The target is a DUF1857-domain-containing protein from Rhodotorula.

Target sequence: MPAFAATRPVNPPGSSPSLTADQLWAGLGIKARNPQQFVPAITACRVVEETEDKVTRIVRFNDGPEIKEEVHFFPPTIAYFEMSPPSPAPPIRITNLVSYGPPPSHDLLLTFSFAPKLPHLADDEARKLSPEELNDKVGEGVEKAIEVIRDMAREGKL

Starting nanobody, numbered sequentially along the chain: QVQLVESGGGLVQAGGSLRLSCAASGYTSSGYAMGWFRQAPGKEREGVAAMDNVPRITLYADSVKGRFTISRDKGKNTVYLQMDSLKPEDTATYYCAAGKLLLLGGEYDHWGQGTQVTVSS

The predicted pose of the binder on its target:
């Protein structure tokens, strides 16, 4: 049962507009409260509690059960999710991580990580995927989030 | 019911400074994003600056970045917009807004009546 993480450049060649770290972080904040446009499988979300650095939300994936998630923010780069699926499934811990590549460019990067396993992927199915295939699958989610945030910036919302 | 009241507008010469204030009342303190918007005659309203505490973030429109600073007074339910190096193009009615989503071009739930800022050349 693989834990996995995938990284994608935020501003690959040809992207427009270029996103700043502040815009990316703000977009992740929007994702925490209104994830439906970022994660197509999420069909409903309501925020049930907010504290200084935490959002607790109830989400529904497709026609499945409601799932409680706690989102912990460590500004300006880390959003940490704890997903509590119905018993007996164990919690899944997810990180949305903003980071930078090496000099001289220090390219802005976004990473999603999942532990102890990817949500919504059966263990036998996950075991059949190569690291490259897992990177493509998880990386599509990272690229989708970046694309949604870039659309917001293009529309003047960020 | 949430009420927002702006103050601090006025007439100022180019290169000058103003500080706008937005006093908020009748709201629950957690979870609200705050923003400043402006509208010049004959133009669409545009976002200027926004902030939220969860997560902590600030955003600025490119046209004001480095010149304007949004801030909040934790003890007084007041949001400020410090405007430095003002230009005639900054002339507009400035509105304070509050909502559950942090957006510069956002759909805010509550709006103030506005305060006029006029920058003369």
């Amino acid at each position: 049962m693989p834990a996995f993480a995938a990284t994608r450049p935020v501003n690959p060649p040809g992207s427009s507009p270029s996103l700043t770290a502040d815009q990316l972080w703000a977009g992740l904040g929007i994702k925490a409260r209104n994830p439906q446009q970022f994660v197509p499988a999420i069909t409903a979300c309501r925020v049930v509690e907010e504290t200084e650095d935490k959002v607790t939300r109830i989400v529904r994936f497709n026609d499945g059960p409601e799932i409680k998630e706690e989102v912990h923010f460590f500004p300006p780069t880390i959003a940490y999710f704890e997903m509590s699926p119905p018993s007996p499934a164990p919690p899944i811990r997810i990180t949305n991580l903003v980071s930078y590549g090496p000099p001289p460019s220090h390219d802005l990067l976004l990473t999603f990580s999942f532990a102890p396993k990817l949500p919504h992927l059966a263990d036998d199915e996950a075991r059949k995927l190569s690291p490259e295939e897992l990177n493509d699958k998880v990386g599509e989610g990272v690229e989708k989030a970046i694309e949604v945030i870039r659309d917001m910036a293009r529309e003047g919302k960020l | 019911q949430v009420q927002l009241v702006e103050s601090g507008g006025g007439l100022v010469q180019a290169g000058g400074s103003l500080r706008l204030s937005c006093a908020a009342s009748g709201y629950t303190s957690s979870g609200y994003a705050m923003g400043w918007f402006r509208q010049a005659p004959g133009k669409e309203r545009e976002g200027v600056a926004a902030m939220d505490n969860v997560p902590r973030i600030t955003l600025y429109a490119d046209s004001v970045k480095g010149r304007f600073t949004i801030s909040r007074d934790k003890g007084k339910n007041t949001v400020y917009l410090q405007m430095d190096s003002l230009k005639p193009e900054d002339t507009a009615t400035y509105y304070c807004a509050a909502g559950k989503l942090l957006l510069l071009g956002g759909e805010y739930d509550h709006w103030g009546q506005g305060t006029q800022v006029t920058v003369s050349s």

All complexes here were modelled, so structures and binding outcomes alike are predictions rather than measurements.

## Mutant 1: V54R, I57V

Both replacements fell in the binder's CDR2. Val54 had touched target Glu52, Asp53 and Phe73 and hydrogen-bonded to Arg33, while Ile57 lay against target Asp22, Trp25 and Ala26. Given V54R and I57V, the model expected improved binding, and this mutant became the incumbent, the design to build on.

Arg54 formed a salt bridge with target Glu50, as did binder Arg56 with target Glu52, while Val57 lost Asp22. Charge pairing may have outweighed Arg54's closeness to the target's positive Arg33, though neither replacement was tested alone.

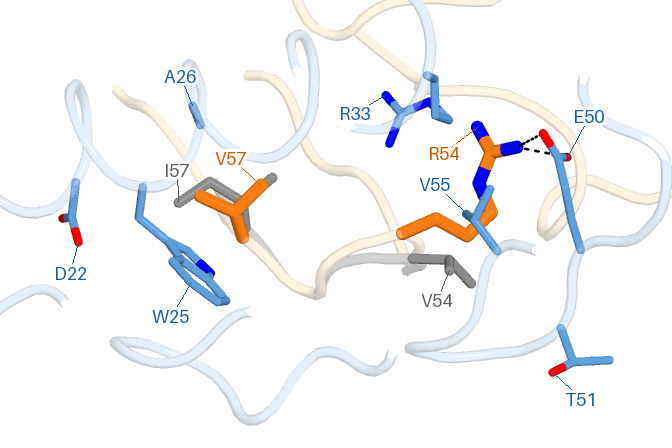
V54R and I57V near target Trp25, Arg33 and Glu50, with old side chains gray, new ones orange and target residues blue. These views use one predicted model apiece and draw its polar contacts as dashes; the text follows the consensus of the predictions, so the two can differ.

## Mutant 2: R54I, P55Y

Binder Arg54 had paired with target Glu50, and Pro55 rested on target Trp25, Gly29 and Phe73. For this mutant, predicted affinity fell far below the incumbent's. No reliable complex emerged, so lost charge pairing and crowding by tyrosine are only possibilities.

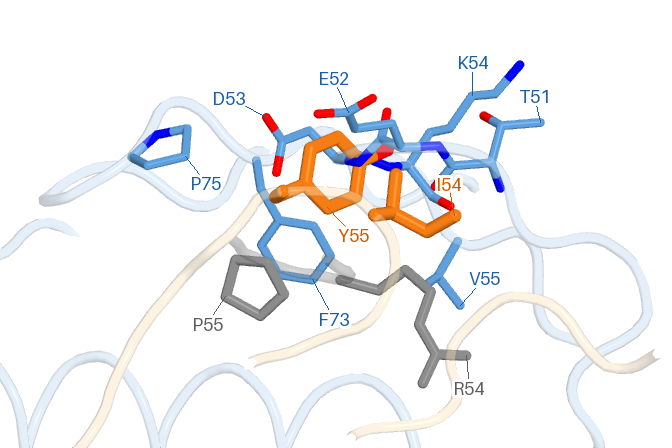
R54I and P55Y laid onto the incumbent's pose, near target Glu52, Asp53 and Phe73.

## Mutant 3: P55L

The proline facing target Trp25, Gly29 and Phe73 was next replaced alone. As I read the prediction, P55L was a gain for binding, and it was kept.

Leu55 retained those partners and added a backbone hydrogen bond to Trp25, although other links disappeared, including binder Asp52's salt bridge to target Arg33. Leucine has the backbone NH that proline lacks, and probably fitted this nonpolar patch better.

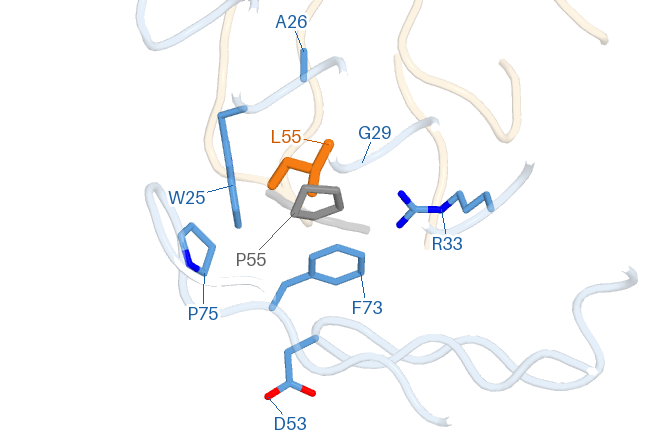
P55L beside target Trp25, Gly29 and Phe73.

## Mutant 4: V57Y, L59M

In CDR2, Val57 had contacted target Asp22 and Trp25, and Leu59 target Gln23, Ala26 and Leu158. With both replacements in place, predicted binding fell sharply. The model could not place the binder with confidence; perhaps tyrosine was too bulky beside the target helix.

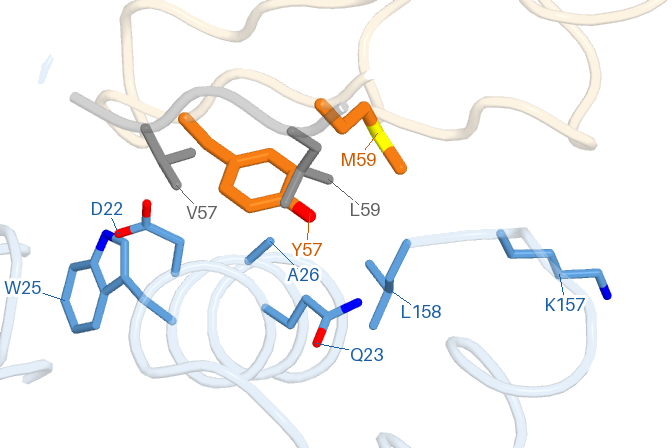
V57Y and L59M near target Asp22, Trp25 and Leu158.

## Mutant 5: V57A, L102F, L104F

Binder Val57 had met target Asp22 and Trp25; in CDR3, Leu102 met target Ala26, and Leu104 target Lys157 and Leu158. Given these replacements, the model expected greatly diminished binding. It found no dependable arrangement, leaving no contacts to explain the loss.

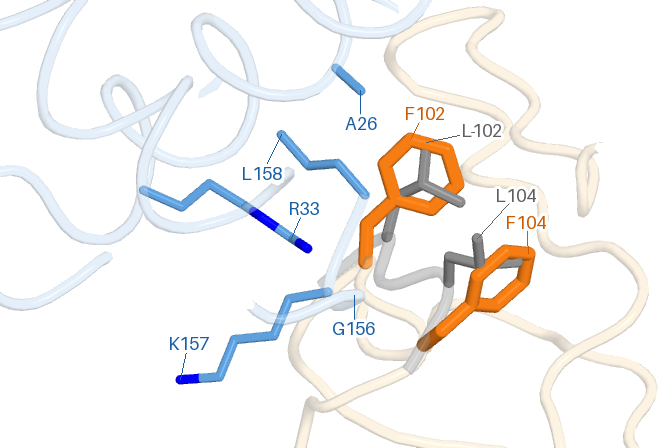
L102F and L104F near target Ala26, Lys157 and Leu158.

## Mutant 6: S30A, T58S, G105S

Ser30 in CDR1 had grazed target Thr51 and Glu52, Thr58 in CDR2 had brushed target Asp22, and Gly105 in CDR3 shared a backbone hydrogen bond with target Gly156. For this mutant, computed affinity rose, making it the incumbent.

Ala30 settled against Thr51 and Glu52, Ser105 leaned on target Lys157, and Ser58 stayed peripheral. Binder Arg54 gained a hydrogen bond to the Thr51 backbone and contact with target Asp53 and Phe73. A closer overall fit seems likely, but no single replacement can be credited.

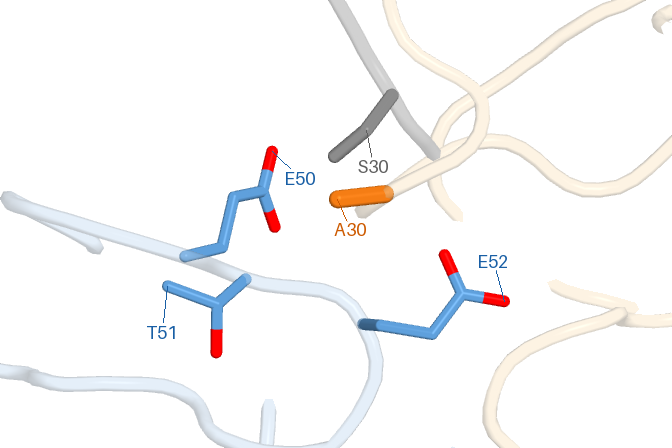
S30A beside target Glu50, Thr51 and Glu52.

## Mutant 7: R54V, L55P

These replacements restored the starting residues. Binder Arg54 had spanned target Glu50 to Asp53, and Leu55 covered the target's Trp25 patch. I read the pair as a predicted loss for binding.

Some original contacts returned, but the Glu50 salt bridge and Thr51 hydrogen bond of position 54 vanished, as did the backbone bond from position 55. Since P55L had helped alone, reversing it probably contributed.

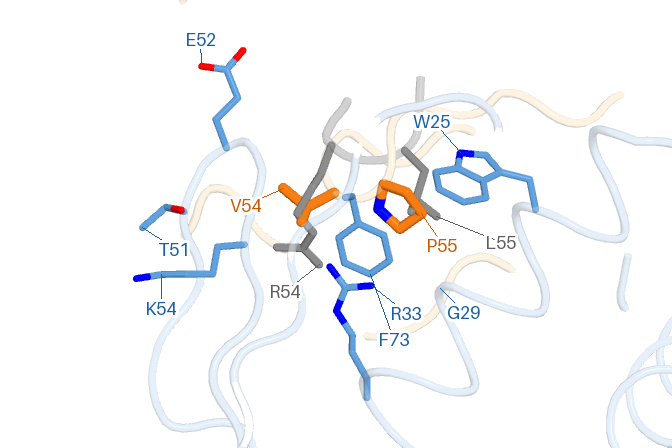
R54V and L55P near target Trp25, Arg33, Thr51 and Phe73.

## Mutant 8: L59Q

Binder Leu59 had nestled among target Gln23, Ala26 and Leu158. With L59Q in place, modelled binding dropped steeply. Gln59 hydrogen-bonded to the backbone of target Asp22 but lost Leu158, suggesting that a polar bond was poor compensation for hydrophobic packing.

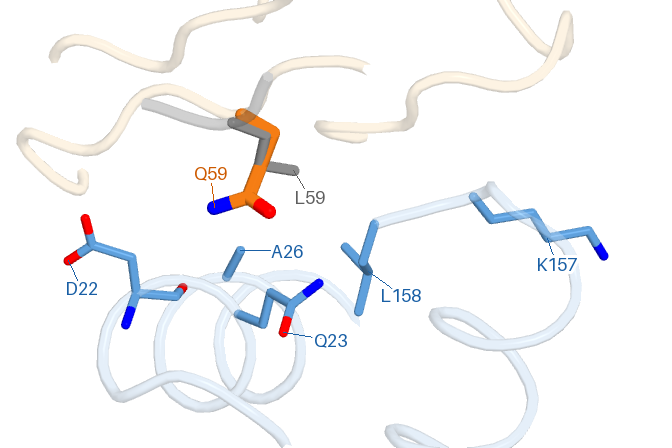
L59Q among target Asp22, Gln23, Ala26 and Leu158.

## Mutant 9: S58P

Binder Ser58 had only skimmed target Asp22. Given S58P, the model expected diminished binding. Pro58 was equally marginal, and binder Leu102 gained contact with target Ala26, so the contacts do not explain the result. Proline may have strained the CDR2 backbone.

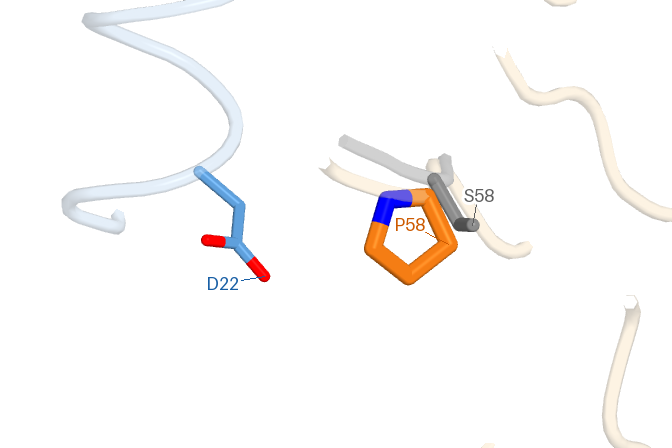
S58P beside target Asp22.

## Mutant 10: L55F, R56Y

Binder Leu55 had lain against target Trp25, Gly29 and Phe73, and Arg56 against target Pro75. For this mutant, predicted affinity fell far below the incumbent's.

Phe55 left its patch for Pro75, Tyr56 found no lasting partner, and binder Arg54 lost target Thr51, Asp53 and Phe73. The aromatic pair may have displaced the loop.

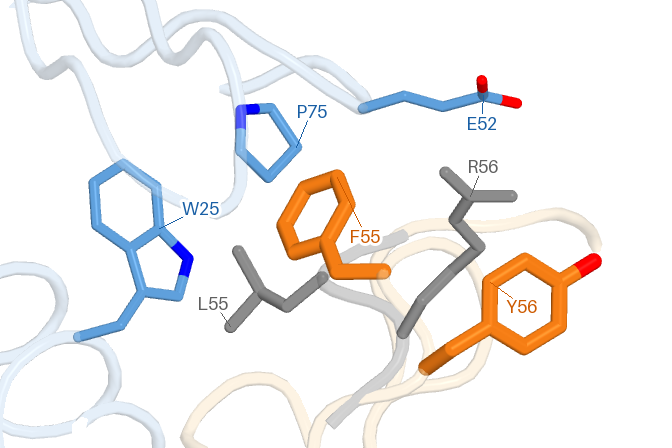
L55F and R56Y near target Trp25, Glu52 and Pro75, with the old binder laid onto the new pose.

## Mutant 11: L55Q, R56I, S105D

Binder Leu55, Arg56 and Ser105 had touched the target's Trp25 patch, Pro75 and Lys157, respectively. By my reading, the prediction was a heavy loss for binding. The complex was too uncertain to interpret, though polar glutamine would plausibly suit that patch poorly.

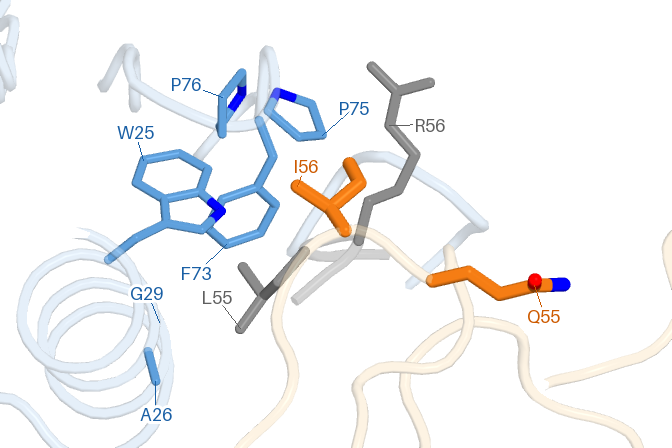
L55Q and R56I laid onto the incumbent's pose, near target Trp25, Phe73 and Pro75.

## Mutant 12: L102M

Leu102 in CDR3 had made glancing contact with target Ala26, Ile30 and Leu158. With L102M in place, predicted binding stayed about level, and the incumbent remained. Methionine brushed the same residues, probably because a loose site accepts either of these similarly sized nonpolar side chains.

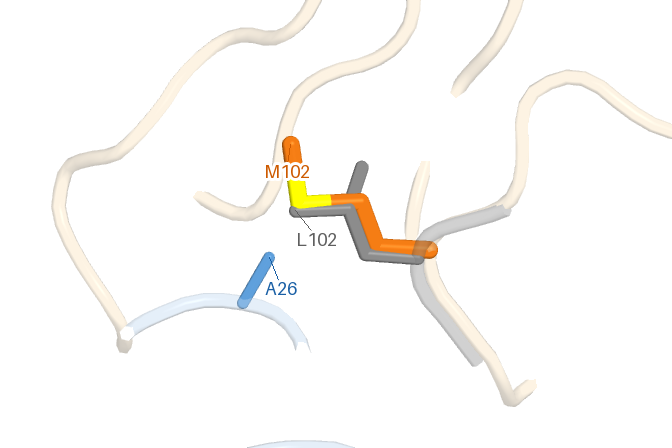
L102M beside target Ala26.

## Mutant 13: V57K

Binder Val57 had sat against target Asp22 and Trp25. Given V57K, the model expected much weaker binding. No trustworthy placement emerged. Despite the nearby aspartate, a long, charged side chain may fit badly so close to the helix.

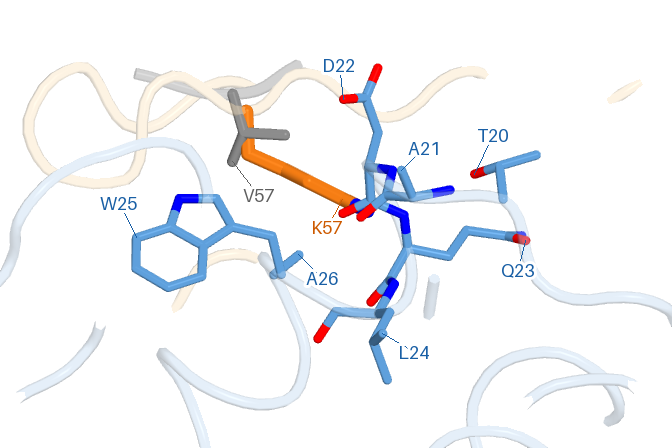
V57K laid onto the incumbent's pose, near target Asp22, Trp25 and Ala26.

## Mutant 14: L55I, S58D

Binder Leu55 had contacted target Trp25, Gly29 and Phe73, while Ser58 hardly reached target Asp22. For this mutant, computed affinity fell sharply against the incumbent.

Ile55 kept the backbone bond but lost Gly29, and binder Arg54 lost target Thr51, Asp53 and Phe73. Isoleucine's branching near the backbone, repulsion between Asp58 and Asp22, or both could be responsible.

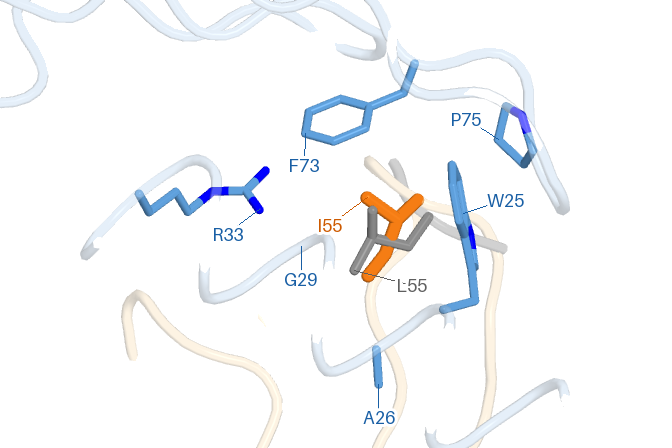
L55I beside target Trp25, Gly29 and Phe73.

## Mutant 15: L59Y

Binder Leu59 had linked target Gln23 and Ala26 with the terminal Leu158. I took L59Y as a large predicted loss for binding. The model settled on no convincing complex. Together with L59Q, this suggests a site that prefers a nonpolar side chain of moderate size.

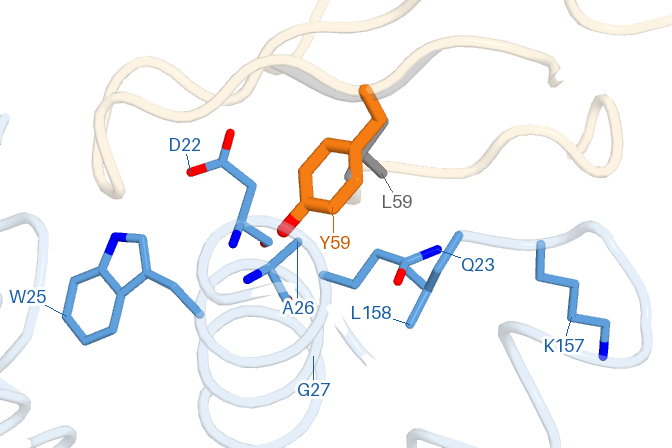
L59Y laid onto the incumbent's pose, near target Gln23, Ala26 and Leu158.

## Mutant 16: L104A

Leu104 in CDR3 had pressed against target Leu158 and bonded backbone to backbone with Lys157. With L104A in place, expected binding fell. Ala104 lost both interactions and merely grazed Lys157, so leucine's side chain probably helped hold the backbones together.

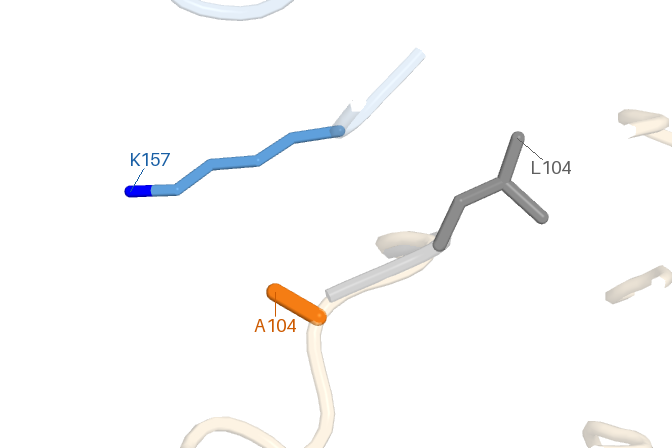
L104A beside target Lys157, with the old binder laid onto the new pose.

## Mutant 17: N53R, S58H, E107V

Asn53 in CDR2 had no stable target partner, while binder Ser58 and Glu107 lightly touched target Asp22 and Lys157, respectively. Given these replacements, the model expected severely diminished binding. The binder's placement was uncertain, and the sparse earlier contacts do not explain why.

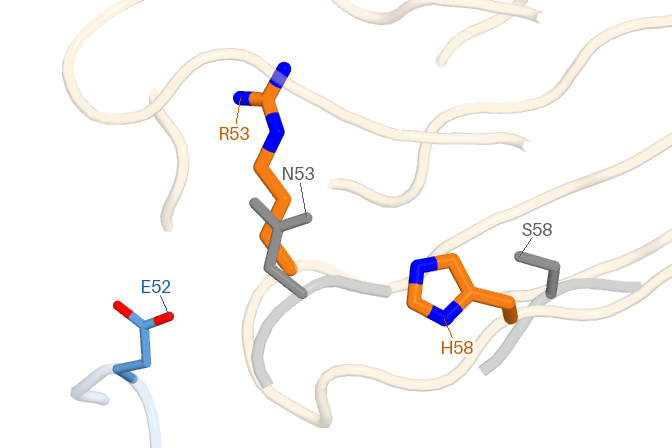
N53R and S58H with target Glu52.

## The resulting design

Mutant 6 was the best overall, with far better predicted binding than the start. It carried S30A, V54R, P55L, I57V, T58S and G105S.

Final sequence: QVQLVESGGGLVQAGGSLRLSCAASGYTSAGYAMGWFRQAPGKEREGVAAMDNRLRVSLYADSVKGRFTISRDKGKNTVYLQMDSLKPEDTATYYCAAGKLLLLSGEYDHWGQGTQVTVSS

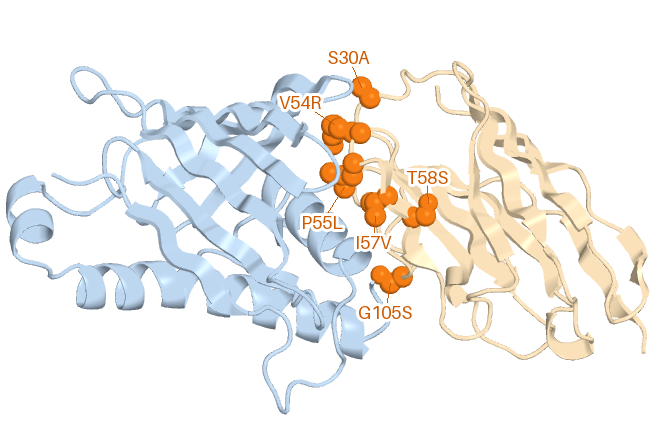
The final complex, with the target pale blue, the binder pale orange and side chains that differ from the start as orange spheres.

The predictions favor a binder that lays medium-sized aliphatic side chains along the target helix: Leu55 against target Trp25, Gly29 and nearby Phe73, Val57 against Asp22 and Trp25, and Leu59 between Ala26 and Leu158. In CDR3, they favor Leu104 for holding the target's Lys157 and Leu158, while position 102 accepts leucine or methionine. Binder Arg54 and a small Ala30 appear to suit the target's acidic stretch from Glu50 to Asp53, and Ser105 its Lys157, although each arrived with other replacements.

On the binder, the predictions argue against proline at 55 or 58, lysine at 57, glutamine or tyrosine at 59, and alanine at 104. Every mutant that introduced an aromatic ring also fared far worse in the model, though most carried other replacements that could share the blame.